# Reading an acidic, loop-lined site on an acyl carrier protein with a nanobody

The target is the acyl carrier protein of Azospirillum, a member of the family that shuttles growing acyl chains between enzymes; the chain used may be one domain of it. The binder is a nanobody, a single antibody domain that reaches its target mostly through three loops, CDR1 to CDR3. The site poses a mixed chemical problem: acidic side chains crowd one side, a small greasy patch lies on the other, and a loop with exposed backbone runs between them. Nothing here was tested at the bench; structures and effects alike are computed, each effect being called from a structure prediction model's interface score.

Target sequence: MDKSMERENVSTLLLEVMQSVFFDPGITIDDETVAEDVNGWDSLSHVRLLLAIEKKFSITIGPLEADRLKNVGELIDLIQKKMAG

Starting nanobody sequence: EVQLVESGGGLVQTGDSLRLSCAASGSSLSLMNPAWFRQAPGKQRELVARVANSGRISYADFAKVRFTISRDTAKQTVYLQMSSLRPEDTAVYYCAVTLGVTKYWGQGTQVTVSS

Predicted starting complex, target first:
Amino acid sequence: MDKSMERENVSTLLLEVMQSVFFDPGITIDDETVAEDVNGWDSLSHVRLLLAIEKKFSITIGPLEADRLKNVGELIDLIQKKMAG
Amino acid sequence: EVQLVESGGGLVQTGDSLRLSCAASGSSLSLMNPAWFRQAPGKQRELVARVANSGRISYADFAKVRFTISRDTAKQTVYLQMSSLRPEDTAVYYCAVTLGVTKYWGQGTQVTVSS
């Protein structure tokens, strides 16, 4: 129960970060979302997004970890994992 | 409150086509990421098709050739056109939409494909 609430909170905060980085308050995300699904998500804004995530969640995401991510669902899981330990 | 009502399921024969519909209310479909999922008995619910914010459409491998997702935002309706149906397509099909981070589900519609 607590894990699902924490993941929901991570998703909500990630959405806020994405809306700010991409200047689009209408963004909707789910676990299957990939960069091609989000207008304005390119290689430059990807770097900006990762930095904003690190700041928002007070975590560090290595470049190899970031390169392995297939979708937003995996990004949420990684953030959740990093915050836990 | 977002509500989804599916229709169009039923019993069909192998090789038949079937069109599922999902009527959305409570918010504009243009703001949502609609999708179809299915769950066969004893199996996990699996994605069939979805439409992203950008308009990009994604299909599961089994659906790429035989199924088409579409939407009509003026009618607030999501469709799944299924063709060349096989017995392994037998499942409860669920309409789902995501608005922001929240996912909403319909009740599901049964599709049964006889051999």
């Amino acid at each position: 129960m607590d894990k699902s609430m924490e993941r929901e909170n991570v998703s909500t905060l990630l959405l806020e970060v994405m809306q700010s980085v991409f200047f689009d308050p209408g963004i909707t995300i789910d676990d299957e979302t990939v960069a091609e699904d989000v207008n304005g998500w390119d290689s430059l804004s990807h770097v900006r997004l990762l930095l904003a995530i690190e700041k928002k969640f007070s975590i560090t995401i290595g470049p190899l970890e970031a390169d392995r991510l297939k979708n937003v669902g995996e990004l949420i899981d990684l953030i959740q994992k990093k915050m836990a330990g | 409150e977002v509500q989804l009502v599916e229709s169009g399921g039923g019993l069909v024969q192998t090789g038949d086509s079937l069109r599922l519909s999902c009527a959305a209310s409570g918010s504009s479909l243009s703001l949502m990421n609609p999708a179809w999922f299915r769950q066969a008995p004893g199996k996990q619910r699996e994605l069939v098709a979805r439409v992203a914010n950008s308009g990009r459409i994604s299909y599961a491998d089994f659906a790429k050739v035989r199924f088409t997702i579409s939407r009509d935002t003026a009618k607030q309706t999501v469709y799944l056109q299924m063709s060349s149906l096989r017995p392994e397509d037998t499942a409860v099909y669920y309409c789902a939409v995501t608005l922001g981070v929240t996912k909403y589900w319909g009740q599901g519609t049964q599709v049964t494909v006889s051999s």

Numbering runs sequentially along each chain, so it differs from standard antibody schemes. In the starting model, the binder's Arg50 and Arg56 (CDR2) formed salt bridges with the target's acids, Arg50 with Asp30 and Asp37, Arg56 with Asp37. Val101 (CDR3) sat against the target's Ser11, Thr12, Leu15 and Ile29. Between them, Gly100 (CDR3) and Leu31 (CDR1) made backbone hydrogen bonds to the target loop. This design was the first baseline.

## Leu31→Gln, Arg56→Tyr and Leu99→Ser

This triple mutation in CDR1, CDR2 and CDR3 was predicted to bind more weakly, so the baseline stayed. Before it, Leu31 made a backbone hydrogen bond to the target's Thr28, Arg56 lay on Glu36 and bridged to Asp37, and Leu99 had only marginal contact with Thr28. Afterwards the model placed none of the three replacements confidently. Losing Arg56's positive charge beside two acids may have hurt, but the round cannot separate the three changes.

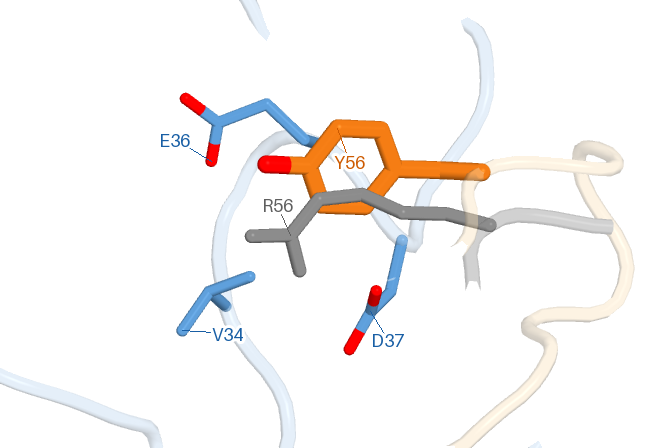
Close-up of Arg56→Tyr, with the old side chain gray, the new one orange and the target's Val34, Glu36 and Asp37 blue. The close-ups each come from a single predicted structure, whose polar contacts are dashed; some don't hold up in repeat predictions, and the text doesn't count them.

## Leu31→Ala

Trimming this CDR1 side chain left the predicted effect essentially neutral, and the baseline was kept. The backbone hydrogen bond from residue 31 to the target's Thr28 survived the mutation. Since that bond does not come from the side chain, the leucine itself probably contributed little.

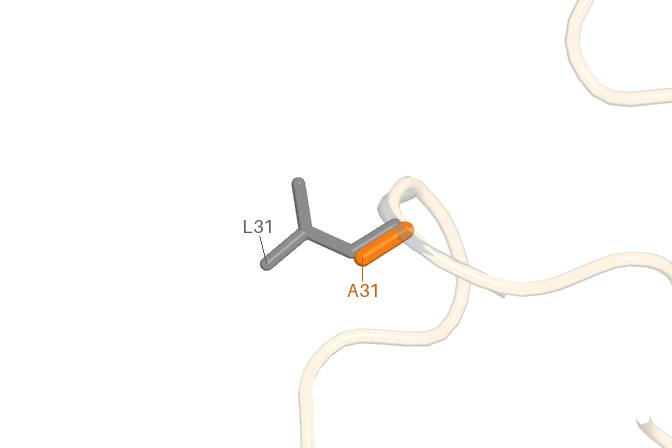
Close-up of Leu31→Ala, where no target residue is close enough to be drawn.

## Val101→Met

At the tip of CDR3, this mutation was disfavored by the calculation, and the baseline stood. Val101 had nestled against the target's Ser11, Thr12, Leu15 and Ile29; Met101 could not be placed with confidence. Both side chains are hydrophobic, so the longer methionine may simply have been too big for the space valine filled.

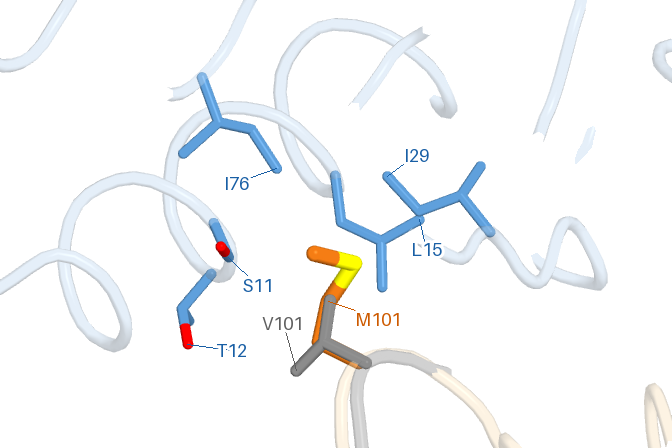
Close-up of Val101→Met, with the target's Ser11, Thr12, Leu15, Ile29 and Ile76.

## Gly100→Asp

The modelled interaction got much weaker with this CDR3 mutation, which was not carried forward. Gly100 had made two backbone contacts, a hydrogen bond to the target's Thr28 and a mutual backbone pairing with Ile29. With Asp100 there was no reliable placement left to read. A new negative charge on a binder facing so many acids is a plausible cause.

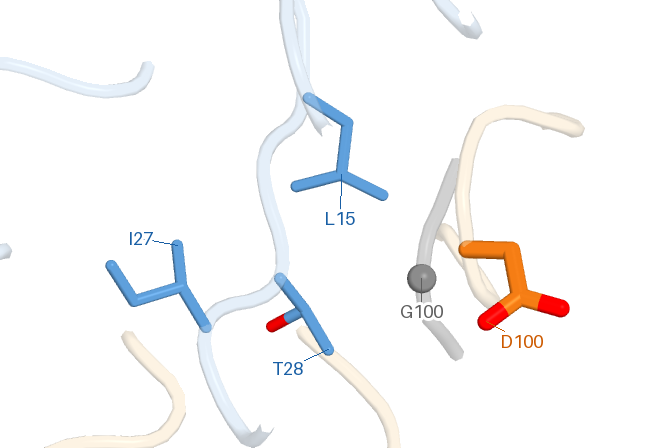
Close-up of Gly100→Asp, with the target's Leu15, Ile27 and Thr28.

## Gly100→Gln

At the same CDR3 position, glutamine was far superior by the score and became the new baseline. Both backbone contacts, to the target's Thr28 and Ile29, were retained. The new side chain added contact with Leu15 and a hydrogen bond to the backbone of Pro25. Nearby in CDR2, Arg56 also gained contacts with Glu32 and Val34, while Ser54 switched its hydrogen bond from the backbone of Asp37 to its side chain. Glutamine is long, polar and uncharged, so it likely added reach without aspartate's charge.

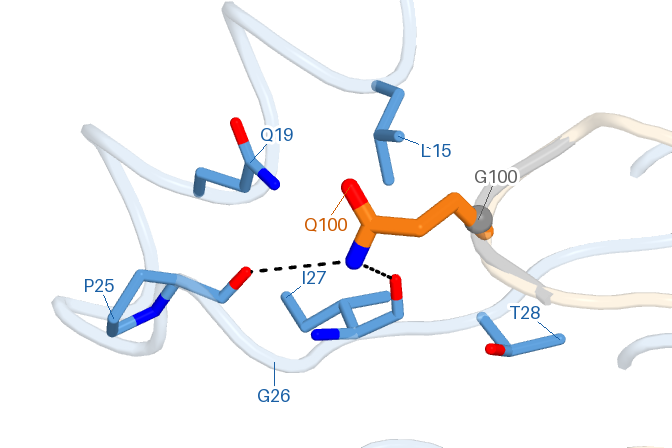
Close-up of Gly100→Gln, with the target's Leu15, Gln19, Pro25, Gly26, Ile27 and Thr28.

## Ser54→Thr

This CDR2 mutation was favored by the calculation, a plain gain, and it was carried forward. Ser54 had bonded to the side chain of the target's Asp37 and rested against it; Thr54 kept the contact but bonded to Asp37's backbone instead. Asn53 beside it gained a hydrogen bond to the backbone of Gly26, while Arg56 lost its contacts with Glu32 and Val34, and Gln100 its bond to Pro25. Threonine keeps serine's hydroxyl and adds a methyl group, which may have helped it fill the space, though the mixed exchange of contacts does not settle the matter.

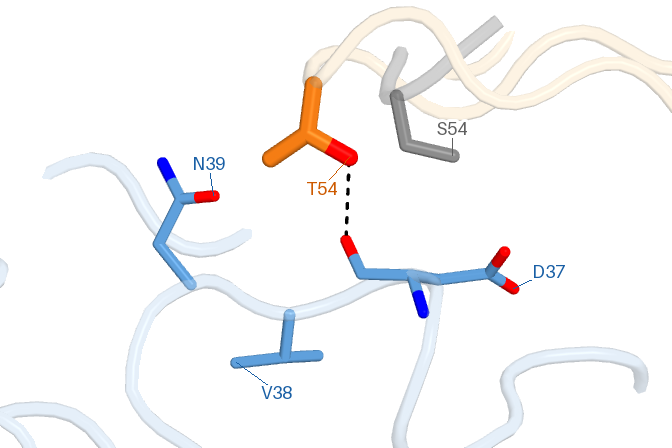
Close-up of Ser54→Thr, with the target's Asp37, Val38 and Asn39.

## Asn53→Glu, Arg56→Ser and Val101→Ile

Together, these mutations in CDR2 and CDR3 were predicted to bind far more weakly, and the baseline was unchanged. They replaced Asn53's bond to the backbone of the target's Gly26, Arg56's salt bridge to Asp37 and Val101's hydrophobic contacts. None of the new side chains was confidently positioned. Exchanging a positive charge for a neutral side chain and adding a negative one probably suits an acidic surface badly, but the share of each mutation is unknown.

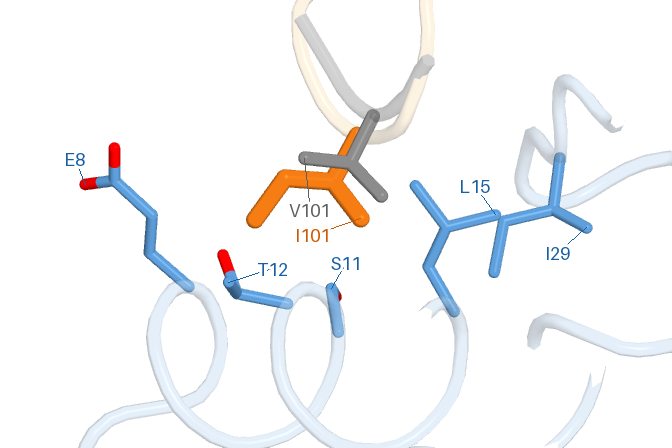
Close-up of Val101→Ile, laid onto the earlier design's pose, with the target's Glu8, Ser11, Thr12, Leu15 and Ile29.

## Val101→Tyr

The predicted effect of this CDR3 mutation was strongly negative, so valine remained in the baseline. Val101 had been in contact with the target's Ser11, Thr12, Leu15 and Ile29, and Tyr101 had no trustworthy position to compare. A bulky aromatic ring is likely too large here, in line with the milder loss seen for methionine.

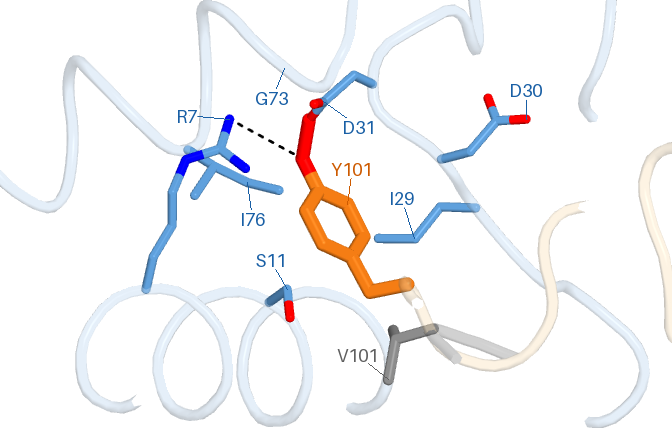
Close-up of Val101→Tyr, with the target's Arg7, Ser11, Ile29, Asp30, Asp31, Gly73 and Ile76.

## Arg50→Tyr, Asn53→Tyr and Val101→Leu

This combination was far inferior by the score and was dropped. In the baseline, Arg50 bridged to the target's Asp30 and Asp37, touched Glu32 and bonded to Thr33; Tyr50 kept only a hydrogen bond to Asp30. Tyr53 gave up the bond to Gly26's backbone for contact with Ile27 and Thr28. Leu101 touched the same four residues as valine had, yet the whole pose shifted. The lost charge pairing at position 50 is a likely contributor, though the three effects cannot be told apart.

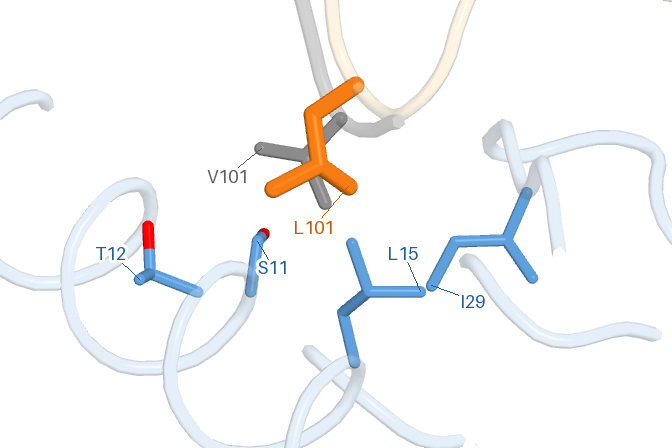
Close-up of Val101→Leu, with the target's Ser11, Thr12, Leu15 and Ile29.

## Asn53→Leu

Tested alone in CDR2, this mutation made the modelled interaction much weaker, and Asn53 stayed. Its hydrogen bond to the backbone of the target's Gly26 gave way to hydrophobic contact with Thr28. Thr54 also lost its bond to Asp37's backbone, although Gln100 regained one to Pro25. Leucine cannot form a side-chain hydrogen bond, which probably matters beside exposed loop backbone.

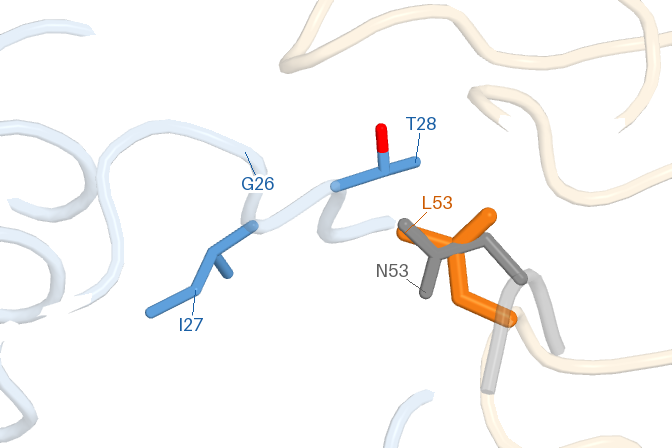
Close-up of Asn53→Leu, with the target's Gly26, Ile27 and Thr28.

## Arg50→Leu

This CDR2 mutation was heavily disfavored by the calculation, leaving the baseline as it was. Arg50 had reached four target residues: Asp30 and Asp37 by salt bridge, Glu32 by contact and Thr33 by hydrogen bond. Leu50 was not placed with any certainty. An uncharged, greasy side chain cannot answer those acids, the likeliest reason for the loss.

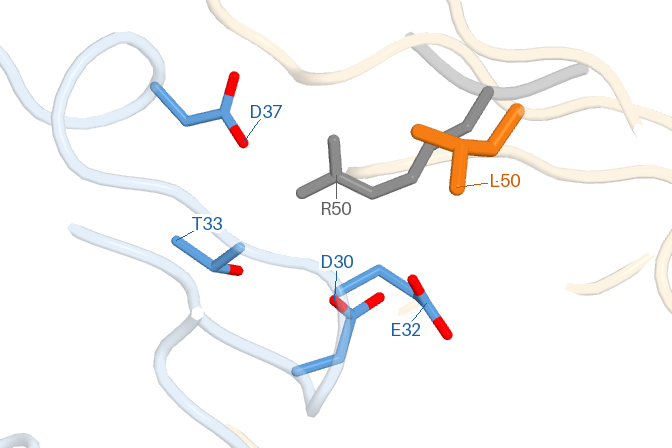
Close-up of Arg50→Leu, with the target's Asp30, Glu32, Thr33 and Asp37.

## Gln100→Pro

With this CDR3 mutation, binding was predicted to be far weaker, and Gln100 was retained. Gln100 had touched the target's Leu15, bonded to the backbone of Ile27, and held the backbone contacts with Thr28 and Ile29. No dependable position emerged for Pro100. Proline is rigid and lacks glutamine's polar side chain, so it probably suited neither set of contacts.

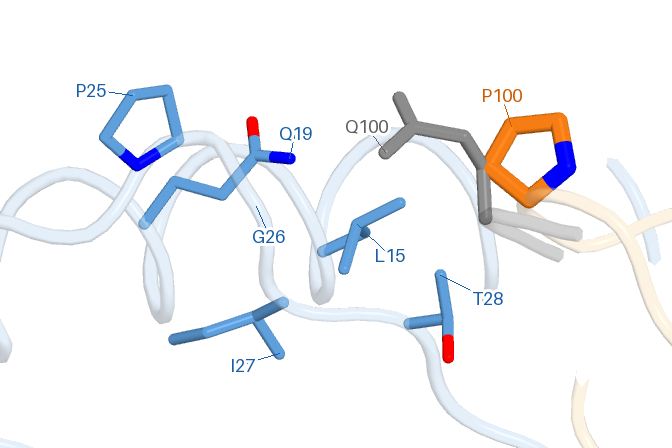
Close-up of Gln100→Pro, with the target's Leu15, Gln19, Pro25, Gly26, Ile27 and Thr28.

## Thr54→Pro

The score fell sharply for this CDR2 mutation, and threonine held its place in the baseline. Thr54 had rested against the target's Asp37 and bonded to its backbone, whereas Pro54 was left without a clear position. Proline has no hydroxyl, so the side-chain hydrogen bond could not be kept.

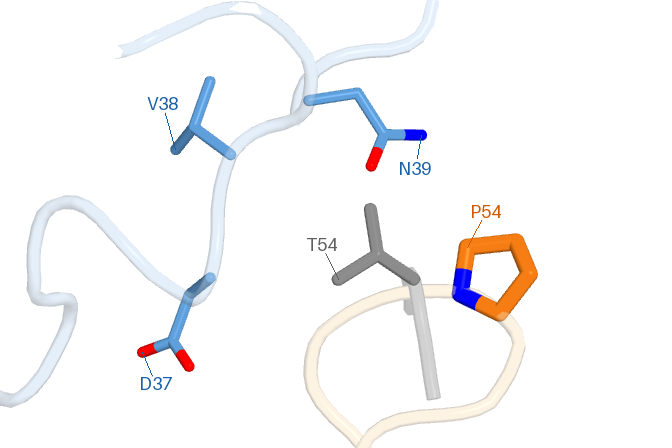
Close-up of Thr54→Pro, with the target's Asp37, Val38 and Asn39.

## Lys103→Arg

This mutation, late in CDR3, had a positive predicted effect and set a new baseline. Lys103 had made no lasting contact with the target; Arg103 lay along Asp30 and formed salt bridges with Asp30 and Glu32. Asn33 gained a bond to Thr28's backbone, while Arg50 lost its bond to Thr33 and Gln100 its bond to Ile27. Both residues are positively charged, so arginine's larger, flatter charged group may be what let it engage the acids.

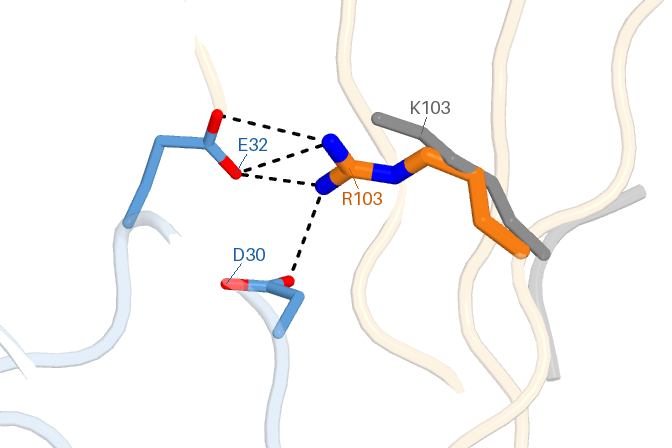
Close-up of Lys103→Arg, with the target's Asp30 and Glu32.

## Arg56→His

Replacing this CDR2 arginine made almost no difference by the score, and the baseline was not changed. Arg56's salt bridge to the target's Asp37 became a hydrogen bond from His56, which still lay against Glu36. Thr98 also gained a hydrogen bond to Asp30. Histidine is smaller but still polar, which was apparently enough here.

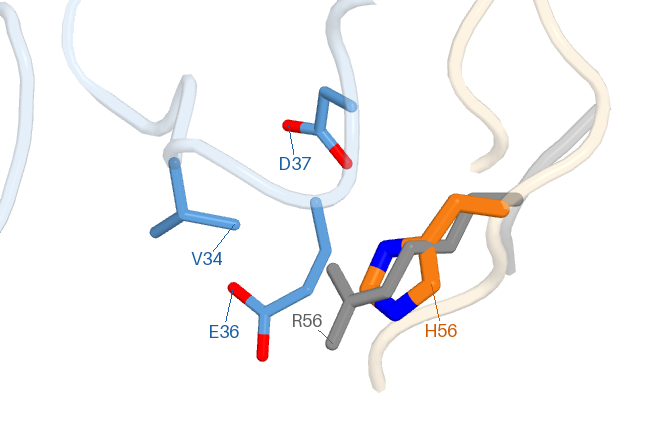
Close-up of Arg56→His, with the target's Val34, Glu36 and Asp37.

## Ser28→Pro, Pro34→Ser and Arg56→His

This set, two mutations in CDR1 and one in CDR2, was predicted to bind more tightly and became the baseline. His56 touched the target's Glu36 and Asp37 and bonded to Asp37. Neither residue 28 nor residue 34 met the target before or after. Phe37 gained contact with Glu32 and Asn53 with Thr28; Thr98 exchanged its side-chain contact with Thr28 for a backbone bond, and Leu31 lost its backbone bond there. Because Arg56→His alone was neutral, the gain seems to depend on the CDR1 changes, singly or together, but the contacts do not show how.

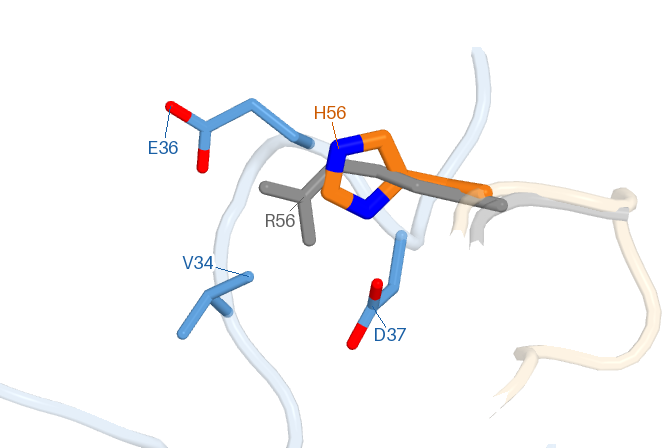
Close-up of Arg56→His within this set, with the target's Val34, Glu36 and Asp37.

## The best design

The last baseline was the best design overall, with a confidently modelled interface and a score far above the start. It carries Ser28→Pro, Pro34→Ser, Ser54→Thr, Arg56→His, Gly100→Gln and Lys103→Arg.

Final nanobody sequence: EVQLVESGGGLVQTGDSLRLSCAASGSPLSLMNSAWFRQAPGKQRELVARVANTGHISYADFAKVRFTISRDTAKQTVYLQMSSLRPEDTAVYYCAVTLQVTRYWGQGTQVTVSS

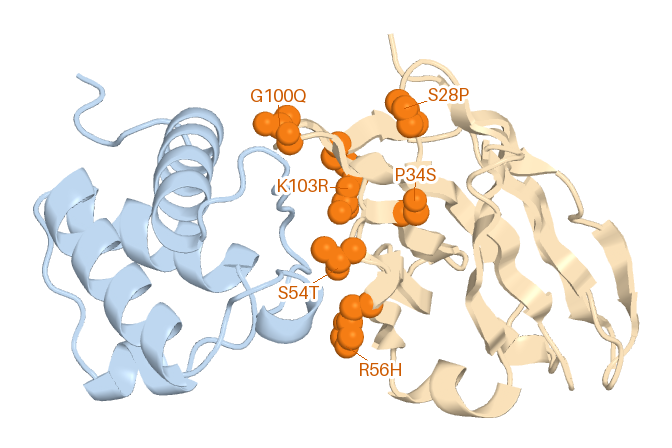
The whole final complex, target pale blue and binder pale orange, with the side chains that differ from the start as orange spheres.

## What this target wants from a binder

The predictions favor positive charge facing the target's acids. Arg50 answers Asp30 and Asp37, and losing it alone was very costly; Arg103 adds pairing with Asp30 and Glu32. Position 56 is more forgiving: arginine and histidine scored alike beside Glu36 and Asp37, while tyrosine and serine appeared only in losing combinations.

Along the target's loop, the predictions favor polar side chains that can hydrogen-bond to backbone. Asparagine suits position 53 and threonine position 54, where leucine and proline, respectively, failed. Position 100 wants a long, neutral, polar residue such as glutamine; glycine was workable, but aspartate and proline were strongly disfavored.

Against Ser11, Leu15 and Ile29, position 101 wants a compact hydrophobic residue. Valine outscored methionine and tyrosine in single tests; isoleucine and leucine lost only in company, so their own effects remain open. At position 31 the side chain seems to matter little, as alanine did just as well.

The things to avoid are added negative charge, oversized side chains at position 101, and proline at positions 54 and 100. Proline is not ruled out everywhere, since Ser28→Pro belonged to a favored set away from the contact surface.